Editing a nanobody against the Lin1233 protein

The target is the Lin1233 protein: MWPNQMLEMLRNKHHTSDPFELCEILNIIVTPWNLANDTNGFYKYVRRNRFIFYNSNLSDYQVKYVVAHELGHAVLHTRLNATFTKSIHWSNLSKIEVEAHQFAVNLLLSEIELDKFETKRDICLFSGIPIEMERFINL

The starting nanobody, numbered sequentially rather than by an antibody scheme: QVQLQESGGGLVQAGGSLRLSCAASGSVSIRSSMGWYRQAPGKQREFVAISLLGSNNYAGSVKGRFTISRDNAKNTVYLQMNSLEPEDTAVYYCNVEKSGRQYWGQGTQVTVSA

Predicted complex (target, then binder):
Amino acid sequence: MWPNQMLEMLRNKHHTSDPFELCEILNIIVTPWNLANDTNGFYKYVRRNRFIFYNSNLSDYQVKYVVAHELGHAVLHTRLNATFTKSIHWSNLSKIEVEAHQFAVNLLLSEIELDKFETKRDICLFSGIPIEMERFINL
Amino acid sequence: QVQLQESGGGLVQAGGSLRLSCAASGSVSIRSSMGWYRQAPGKQREFVAISLLGSNNYAGSVKGRFTISRDNAKNTVYLQMNSLEPEDTAVYYCNVEKSGRQYWGQGTQVTVSA
């Protein structure tokens, strides 16, 4: 509910669901950075600036989801620092990380007609959502 | 809209040095990162270096040999490449990232002979 409320407010105010356009509108600094191999990216708040760092070794396809996830932190958890690692321990995933994933999935699906797809896997392949995140797709 | 023009590429012997520059036309904020990527024949484009707000970051393969610098007044980024190796042979691309959008130059060829 809370990630969806934030998403709808942003879409209504800014008329876009593109995570890169939203970062520009919201004055969020986004940059590639050489990070550890086990790290997709991280979100940092310092001196009243919001930063999204994504690993420079990501493919263009992977970058979009990582930026959408970190944008979730920027708008839902503004003053908290957060790291998005490639290894996910689902049984211990924090509420903050669940919310960021839910935000990212809902953002990337926001302009897609879900009833045209047979499986969550097909939705992920079409929308650029990693298959392991299909658990956040609500049909 | 940002347009980027690279210069400074060329042919150099192993162990030599080159300095690349990239001038941006149009508005480039200090909040935008500026950097360099490269692409060798038959390989994917790879990260080299980036500069943002006085901080610099490098690919492991070039750390200690390459130095990125930035002149914000001129909207220009530089790459000083020392101790060049044949494996550094590639087309080098200037990159500006503005709020998740990437802008690319046409590239400049760097060739390092044995």
């Amino acid at each position: 509910m809370w990630p969806n409320q934030m998403l709808e407010m942003l879409r209504n105010k800014h008329h876009t669901s593109d995570p890169f356009e939203l970062c520009e509108i919201l004055n969020i600094i986004v940059t590639p950075w050489n990070l550890a191999n086990d790290t997709n990216g991280f979100y940092k708040y310092v001196r009243r600036n919001r930063f999204i760092f994504y690993n420079s070794n990501l493919s263009d396809y992977q970058v979009k989801y990582v930026v959408a996830h970190e944008l979730g932190h920027a708008v839902l958890h503004t003053r908290l620092n957060a790291t998005f690692t490639k290894s996910i321990h689902w049984s211990n995933l924090s509420k903050i990380e669940v919310e960021a994933h839910q935000f990212a999935v809902n953002l990337l699906l926001s302009e897609i007609e879900l009833d045209k797809f047979e499986t969550k896997r097909d939705i992920c392949l079409f929308s650029g959502i990693p298959i392991e995140m299909e658990r956040f797709i609500n049909l | 809209q940002v347009q980027l023009q690279e210069s400074g590429g060329g042919l150099v012997q192993a162990g030599g040095s080159l300095r690349l520059s990239c001038a941006a036309s149009g508005s480039v904020s200090i909040r935008s990162s500026m950097g360099w990527y490269r692409q060798a024949p038959g390989k994917q484009r790879e990260f080299v270096a980036i500069s943002l707000l006085g901080s610099n970051n490098y690919a492991g393969s070039v750390k200690g040999r390459f130095t990125i610098s930035r002149d914000n007044a001129k909207n220009t980024v530089y790459l000083q490449m020392n101790s060049l190796e044949p494996e550094d042979t590639a087309v080098y691309y200037c990159n500006v990232e503005k709020s998740g959008r990437q802008y690319w130059g046409q590239g400049t060829q760097v060739t390092v002979s044995a």

All structures and effects here come from comparing computed models of the complex, and none is measured.

Round 1 tries G100E in the binder's CDR3 loop, where the glycine only grazes the target's F20 and V30. Predicted affinity falls sharply, and the binder can no longer be placed with confidence. A charged side chain may fit poorly beside these hydrophobic residues, or the loop may need glycine's flexibility. The starting design remains the parent sequence, the one on which the next edit is made.

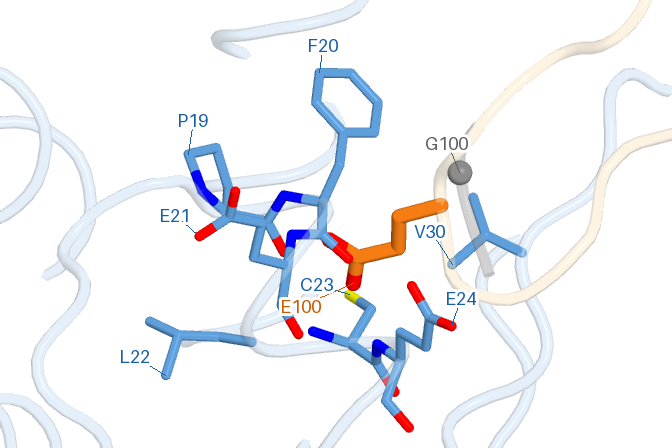
G100E beside target residues P19 through E24 and V30, with the old side chain in gray, the new one in orange and the target's residues in blue. In every panel, a dashed line is a polar contact in that particular model; some don't hold up in repeat predictions, and the text doesn't count them.

Round 2 makes R31M in CDR1. The arginine hydrogen-bonds to the target's N49 and the backbone of its N27, and rests against its I29. The predicted effect is strongly negative, with no reliable model of the complex. Methionine is long and flexible too, so the likely loss is arginine's hydrogen-bonding tip.

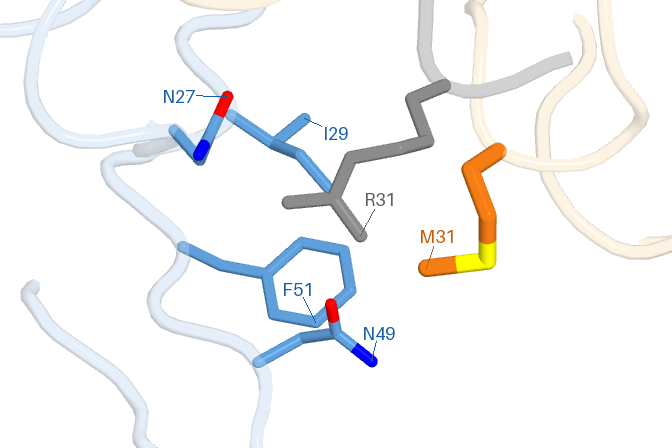
R31M with the target's N27, I29, N49 and F51.

In round 3, S99L replaces a CDR3 serine that sits against the target's E24. The variant comes out behind in the prediction. Leucine still touches E24, and the binder's L52 gains contact with the target's F51, but a greasy side chain is probably a poor neighbor for a carboxylate.

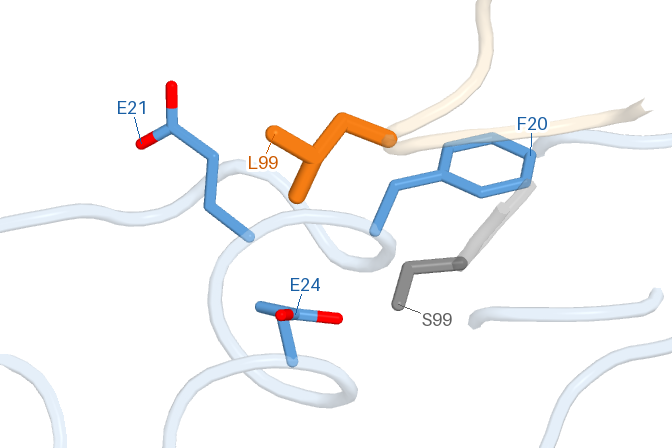
S99L near the target's F20, E21 and E24.

Round 4 tests L53A in CDR2, where the leucine leans on the target's F51. Predicted affinity falls steeply and the binding geometry becomes uncertain. Alanine is presumably too short to cover the aromatic ring.

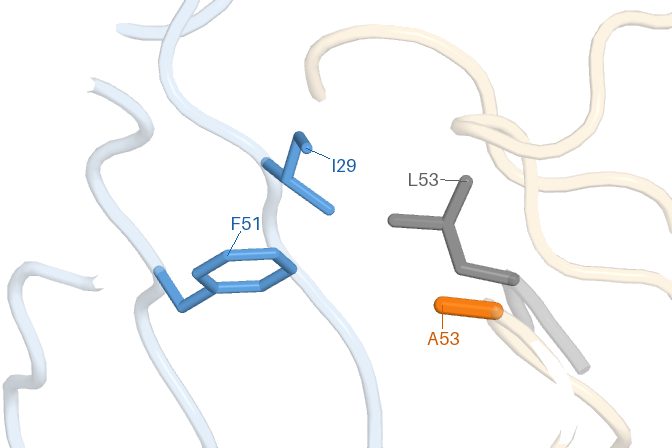
L53A next to the target's I29 and F51.

Round 5 brings I50L, at a CDR2 isoleucine nestled against the target's P32 and W33. This comes out far behind in the prediction, without a dependable placement. The two side chains are the same size but branch at different carbons, which suggests that shape matters here as well as hydrophobicity.

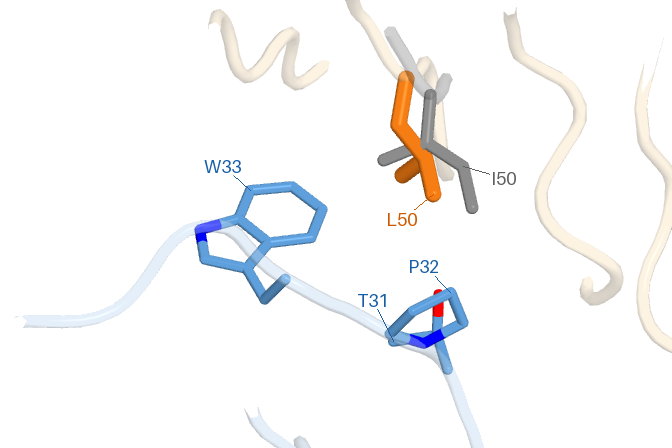
I50L with the target's T31, P32 and W33.

The edit in round 6 is N57Y. This CDR2 asparagine lies against the target's W33 and N34 and hydrogen-bonds to the N34 backbone. The predicted effect is large and negative, and no convincing complex emerges. Tyrosine may be too bulky, and it is unlikely to reproduce a bond made by a short amide.

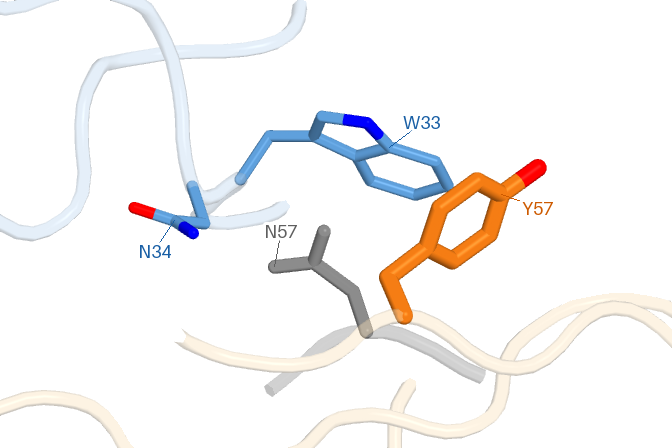
N57Y beside the target's W33 and N34.

Round 7 combines R31N+L52Q+N56I. Binder R31 contacts the target's N27, I29 and N49, while in CDR2, L52 rests on the target's I29 and T31, and N56 just brushes its W33. Predicted affinity falls a long way, leaving the binder's position unresolved. Shortening the arginine or making a hydrophobic contact polar could each do harm, but the three edits cannot be separated.

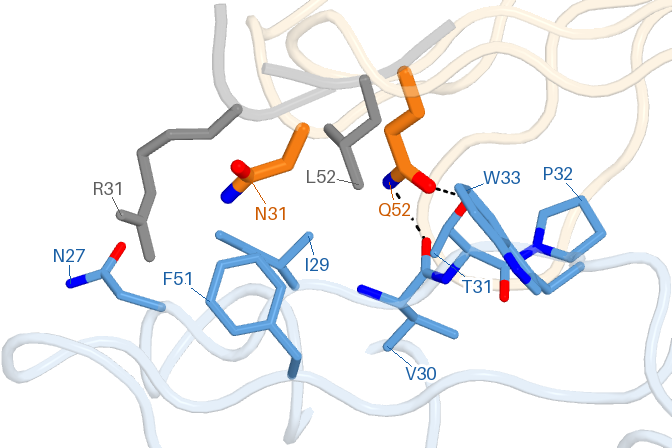
R31N and L52Q with the target's N27, I29 through W33, and F51.

Round 8 tries R31S alone, at the arginine that spans the target's N27, I29 and N49. It comes out far behind in the prediction, with no trustworthy arrangement of the two proteins. Serine can form hydrogen bonds, but probably cannot reach these partners.

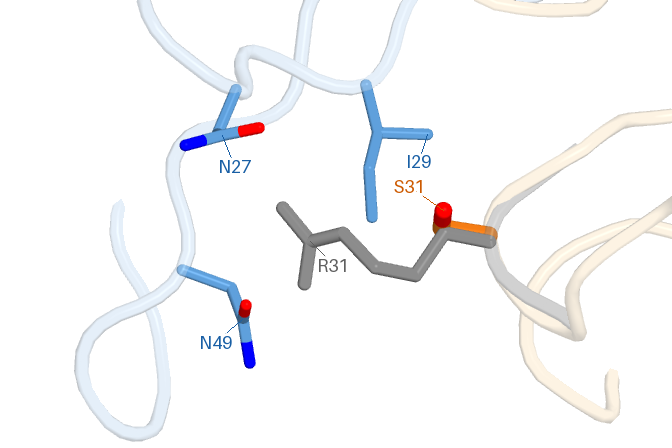
R31S near the target's N27, I29 and N49.

Round 9 applies N57V to the asparagine that touches the target's W33 and bonds to the backbone of its N34. The predicted effect is heavily negative, and the complex is again poorly defined. Valine is compact, so bulk alone would not explain both this result and the tyrosine one. The missing amide is the likelier common cause.

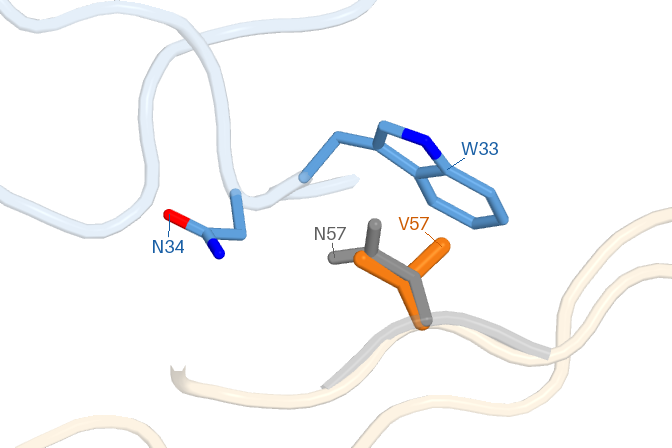
N57V with the target's W33 and N34.

In round 10, R31V replaces the arginine lying across the target's I29 and bonding to its N27 and N49. Predicted affinity falls drastically, and the model settles on no clear binding mode. Taken with methionine and serine, valine suggests that this position needs both length and a polar tip.

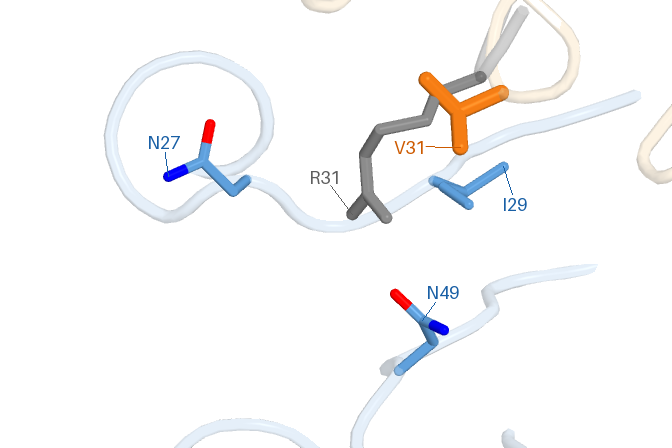
R31V alongside the target's N27, I29 and N49.

Round 11 makes E97Y in CDR3. The glutamate sits against the target's P32 and Y54 and hydrogen-bonds to Y54. Predicted affinity rises. Tyrosine gives up that bond, but keeps both neighbors and also reaches the target's V30. An aromatic ring probably suits this largely nonpolar patch better than a charge does. E97Y is carried forward in the new parent sequence.

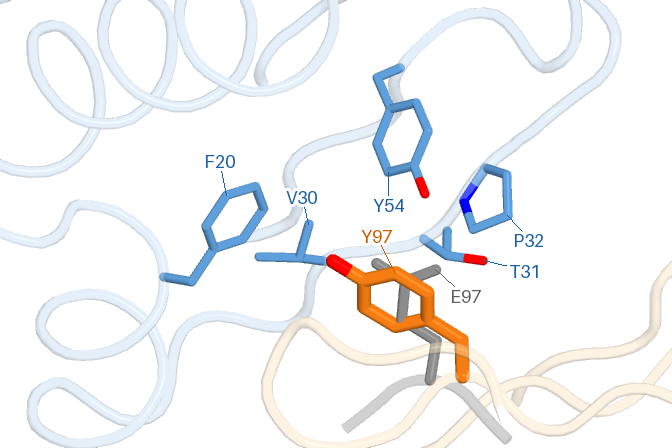
E97Y among the target's F20, V30, T31, P32 and Y54.

Round 12 groups S29T+L53M+S55L. Binder S29, in CDR1, has no lasting contact with the target. In CDR2, L53 rests on the target's F51 and S55 on its W33. The combination comes out behind in the prediction. T29 makes no consistent contact either, M53 touches the target's I29 as well as F51, and L55 stays on W33. These contacts do not reveal the cause.

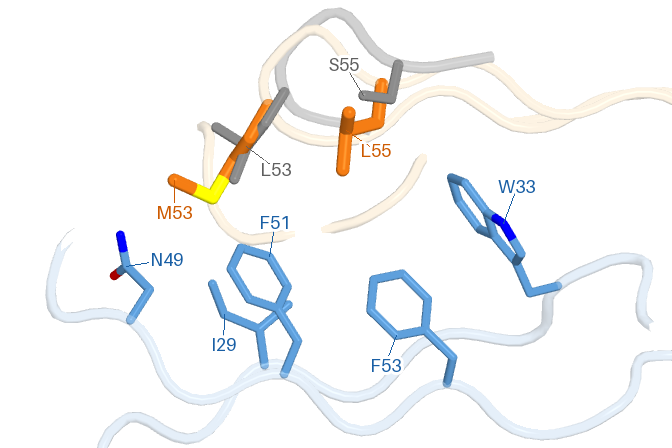
L53M and S55L with the target's I29, W33, N49, F51 and F53.

Round 13 takes S55L by itself, changing the serine beside the target's W33. The predicted effect is negative. Leucine still meets W33, so the contacts offer no explanation, though the CDR2 turn may prefer a small or polar residue. This edit could account for the loss in round 12.

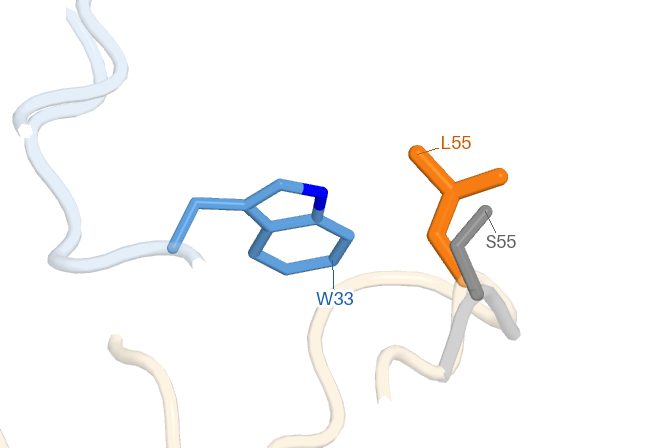
S55L against the target's W33.

Round 14 takes L53M by itself, changing the leucine on the target's F51. Predicted affinity holds about level. Methionine keeps the F51 contact, and apparently supplies the hydrophobic bulk that alanine lacks. The parent sequence still carries only E97Y.

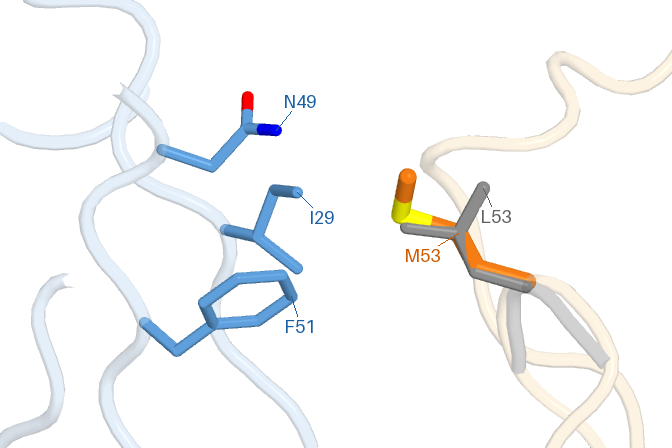
L53M near the target's I29, N49 and F51.

Round 15 tests R31F+N56F+N57L. Binder R31 bonds to the target's N27 and N49 and touches its I29, N56 skims its W33, and N57 contacts its W33 and bonds to its N34. The variant comes out far behind in the prediction and cannot be positioned reliably. Losing the hydrogen bonds of R31 and N57 is a plausible cause, given the single edits at those positions, while the effect of N56F remains unknown.

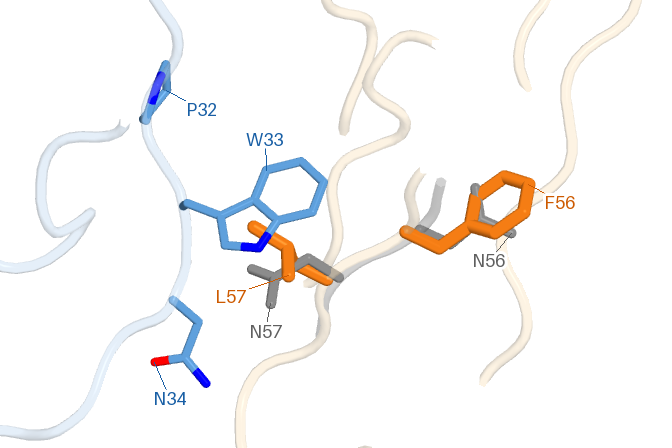
N56F and N57L with the target's P32, W33 and N34.

Round 16 combines L53M+Y97F+Q102H. Binder L53 rests on the target's F51, and Y97 on its V30, P32 and Y54. Q102, in CDR3, hydrogen-bonds to Y54 in the starting design, but in the parent sequence only grazes Y54 and P32. The combination comes out ahead in the prediction. M53 adds contact with the target's I29, F97 adds its T31, and H102 hydrogen-bonds to Y54. Closer packing and the regained bond may both help. L53M alone is about neutral and the other two are not tested separately, so the credit stays with the set. All three join the parent sequence.

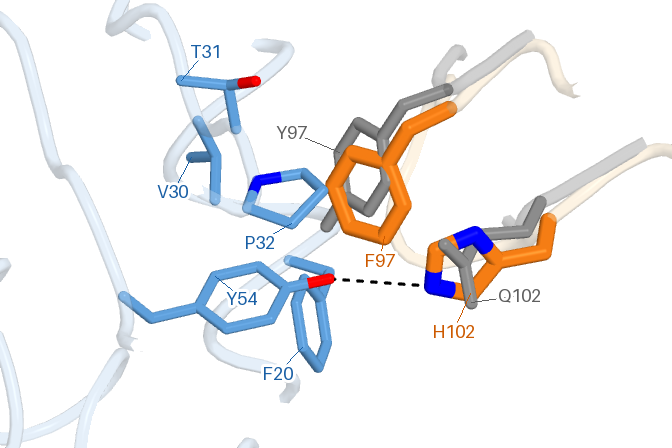
Y97F and Q102H with the target's F20, V30, T31, P32 and Y54.

Round 17 replaces three binder serines with S33A+S55L+S99L. S33, in CDR1, hydrogen-bonds to the target's T31, S55 touches its W33, and S99 now hydrogen-bonds to its E24. Predicted affinity falls. A33 hardly reaches T31, L55 remains on W33, and L99 touches E24 without the bond. The binder's F97 also loses its T31 contact, and H102 its bond to Y54. The lost hydrogen bonds probably contribute, but both leucine edits are already unfavorable alone, so the cost of S33A is unclear. The parent sequence is unchanged.

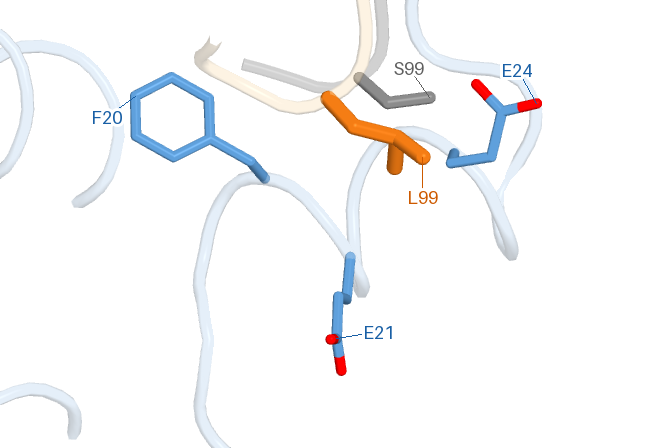
S99L beside the target's F20, E21 and E24.

The best design overall is the one from round 16, which differs from the start by L53M+E97F+Q102H. It comes out far ahead of the start in the prediction, and its interface is modelled with confidence.

Its sequence is: QVQLQESGGGLVQAGGSLRLSCAASGSVSIRSSMGWYRQAPGKQREFVAISLMGSNNYAGSVKGRFTISRDNAKNTVYLQMNSLEPEDTAVYYCNVFKSGRHYWGQGTQVTVSA

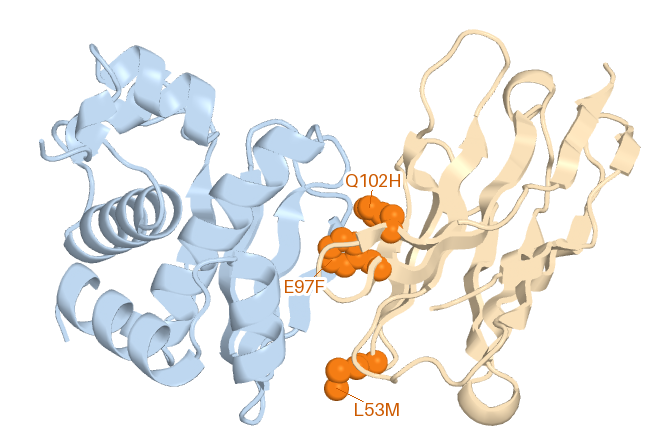
The whole final complex, with the target in pale blue, the binder in pale orange and the side chains that differ from the start as orange spheres.

The predictions favor a binder that covers the target's strand from I29 to W33, and the neighboring F51 and Y54, with well-fitted hydrophobic side chains. That means an aromatic ring at binder position 97 over V30, P32 and Y54, isoleucine at 50 against P32 and W33, and leucine or methionine at 53 on F51. The binder's L52 adds packing on I29, T31 and F51, and its framework F47 rests on the target's N34 and S56, though neither is tested alone.

Around that core, the predictions favor specific polar partners: arginine at binder position 31 for the target's N27 and N49, asparagine at 57 for the N34 backbone, and serine at 99 beside E24. The best design also has hydrogen bonds from binder S33 to target T31, from binder H102 to target Y54, and from the backbone of binder Y58 to target N34.

The edits to avoid, by these predictions, are replacing the binder's R31 or N57, shrinking position 53 to alanine, swapping I50 for leucine, putting glutamate at 100, and putting leucine at 55 or 99. Extra hydrophobic bulk appears to pay where the target offers a nonpolar patch with room for it, and to cost where a small or polar residue already fits.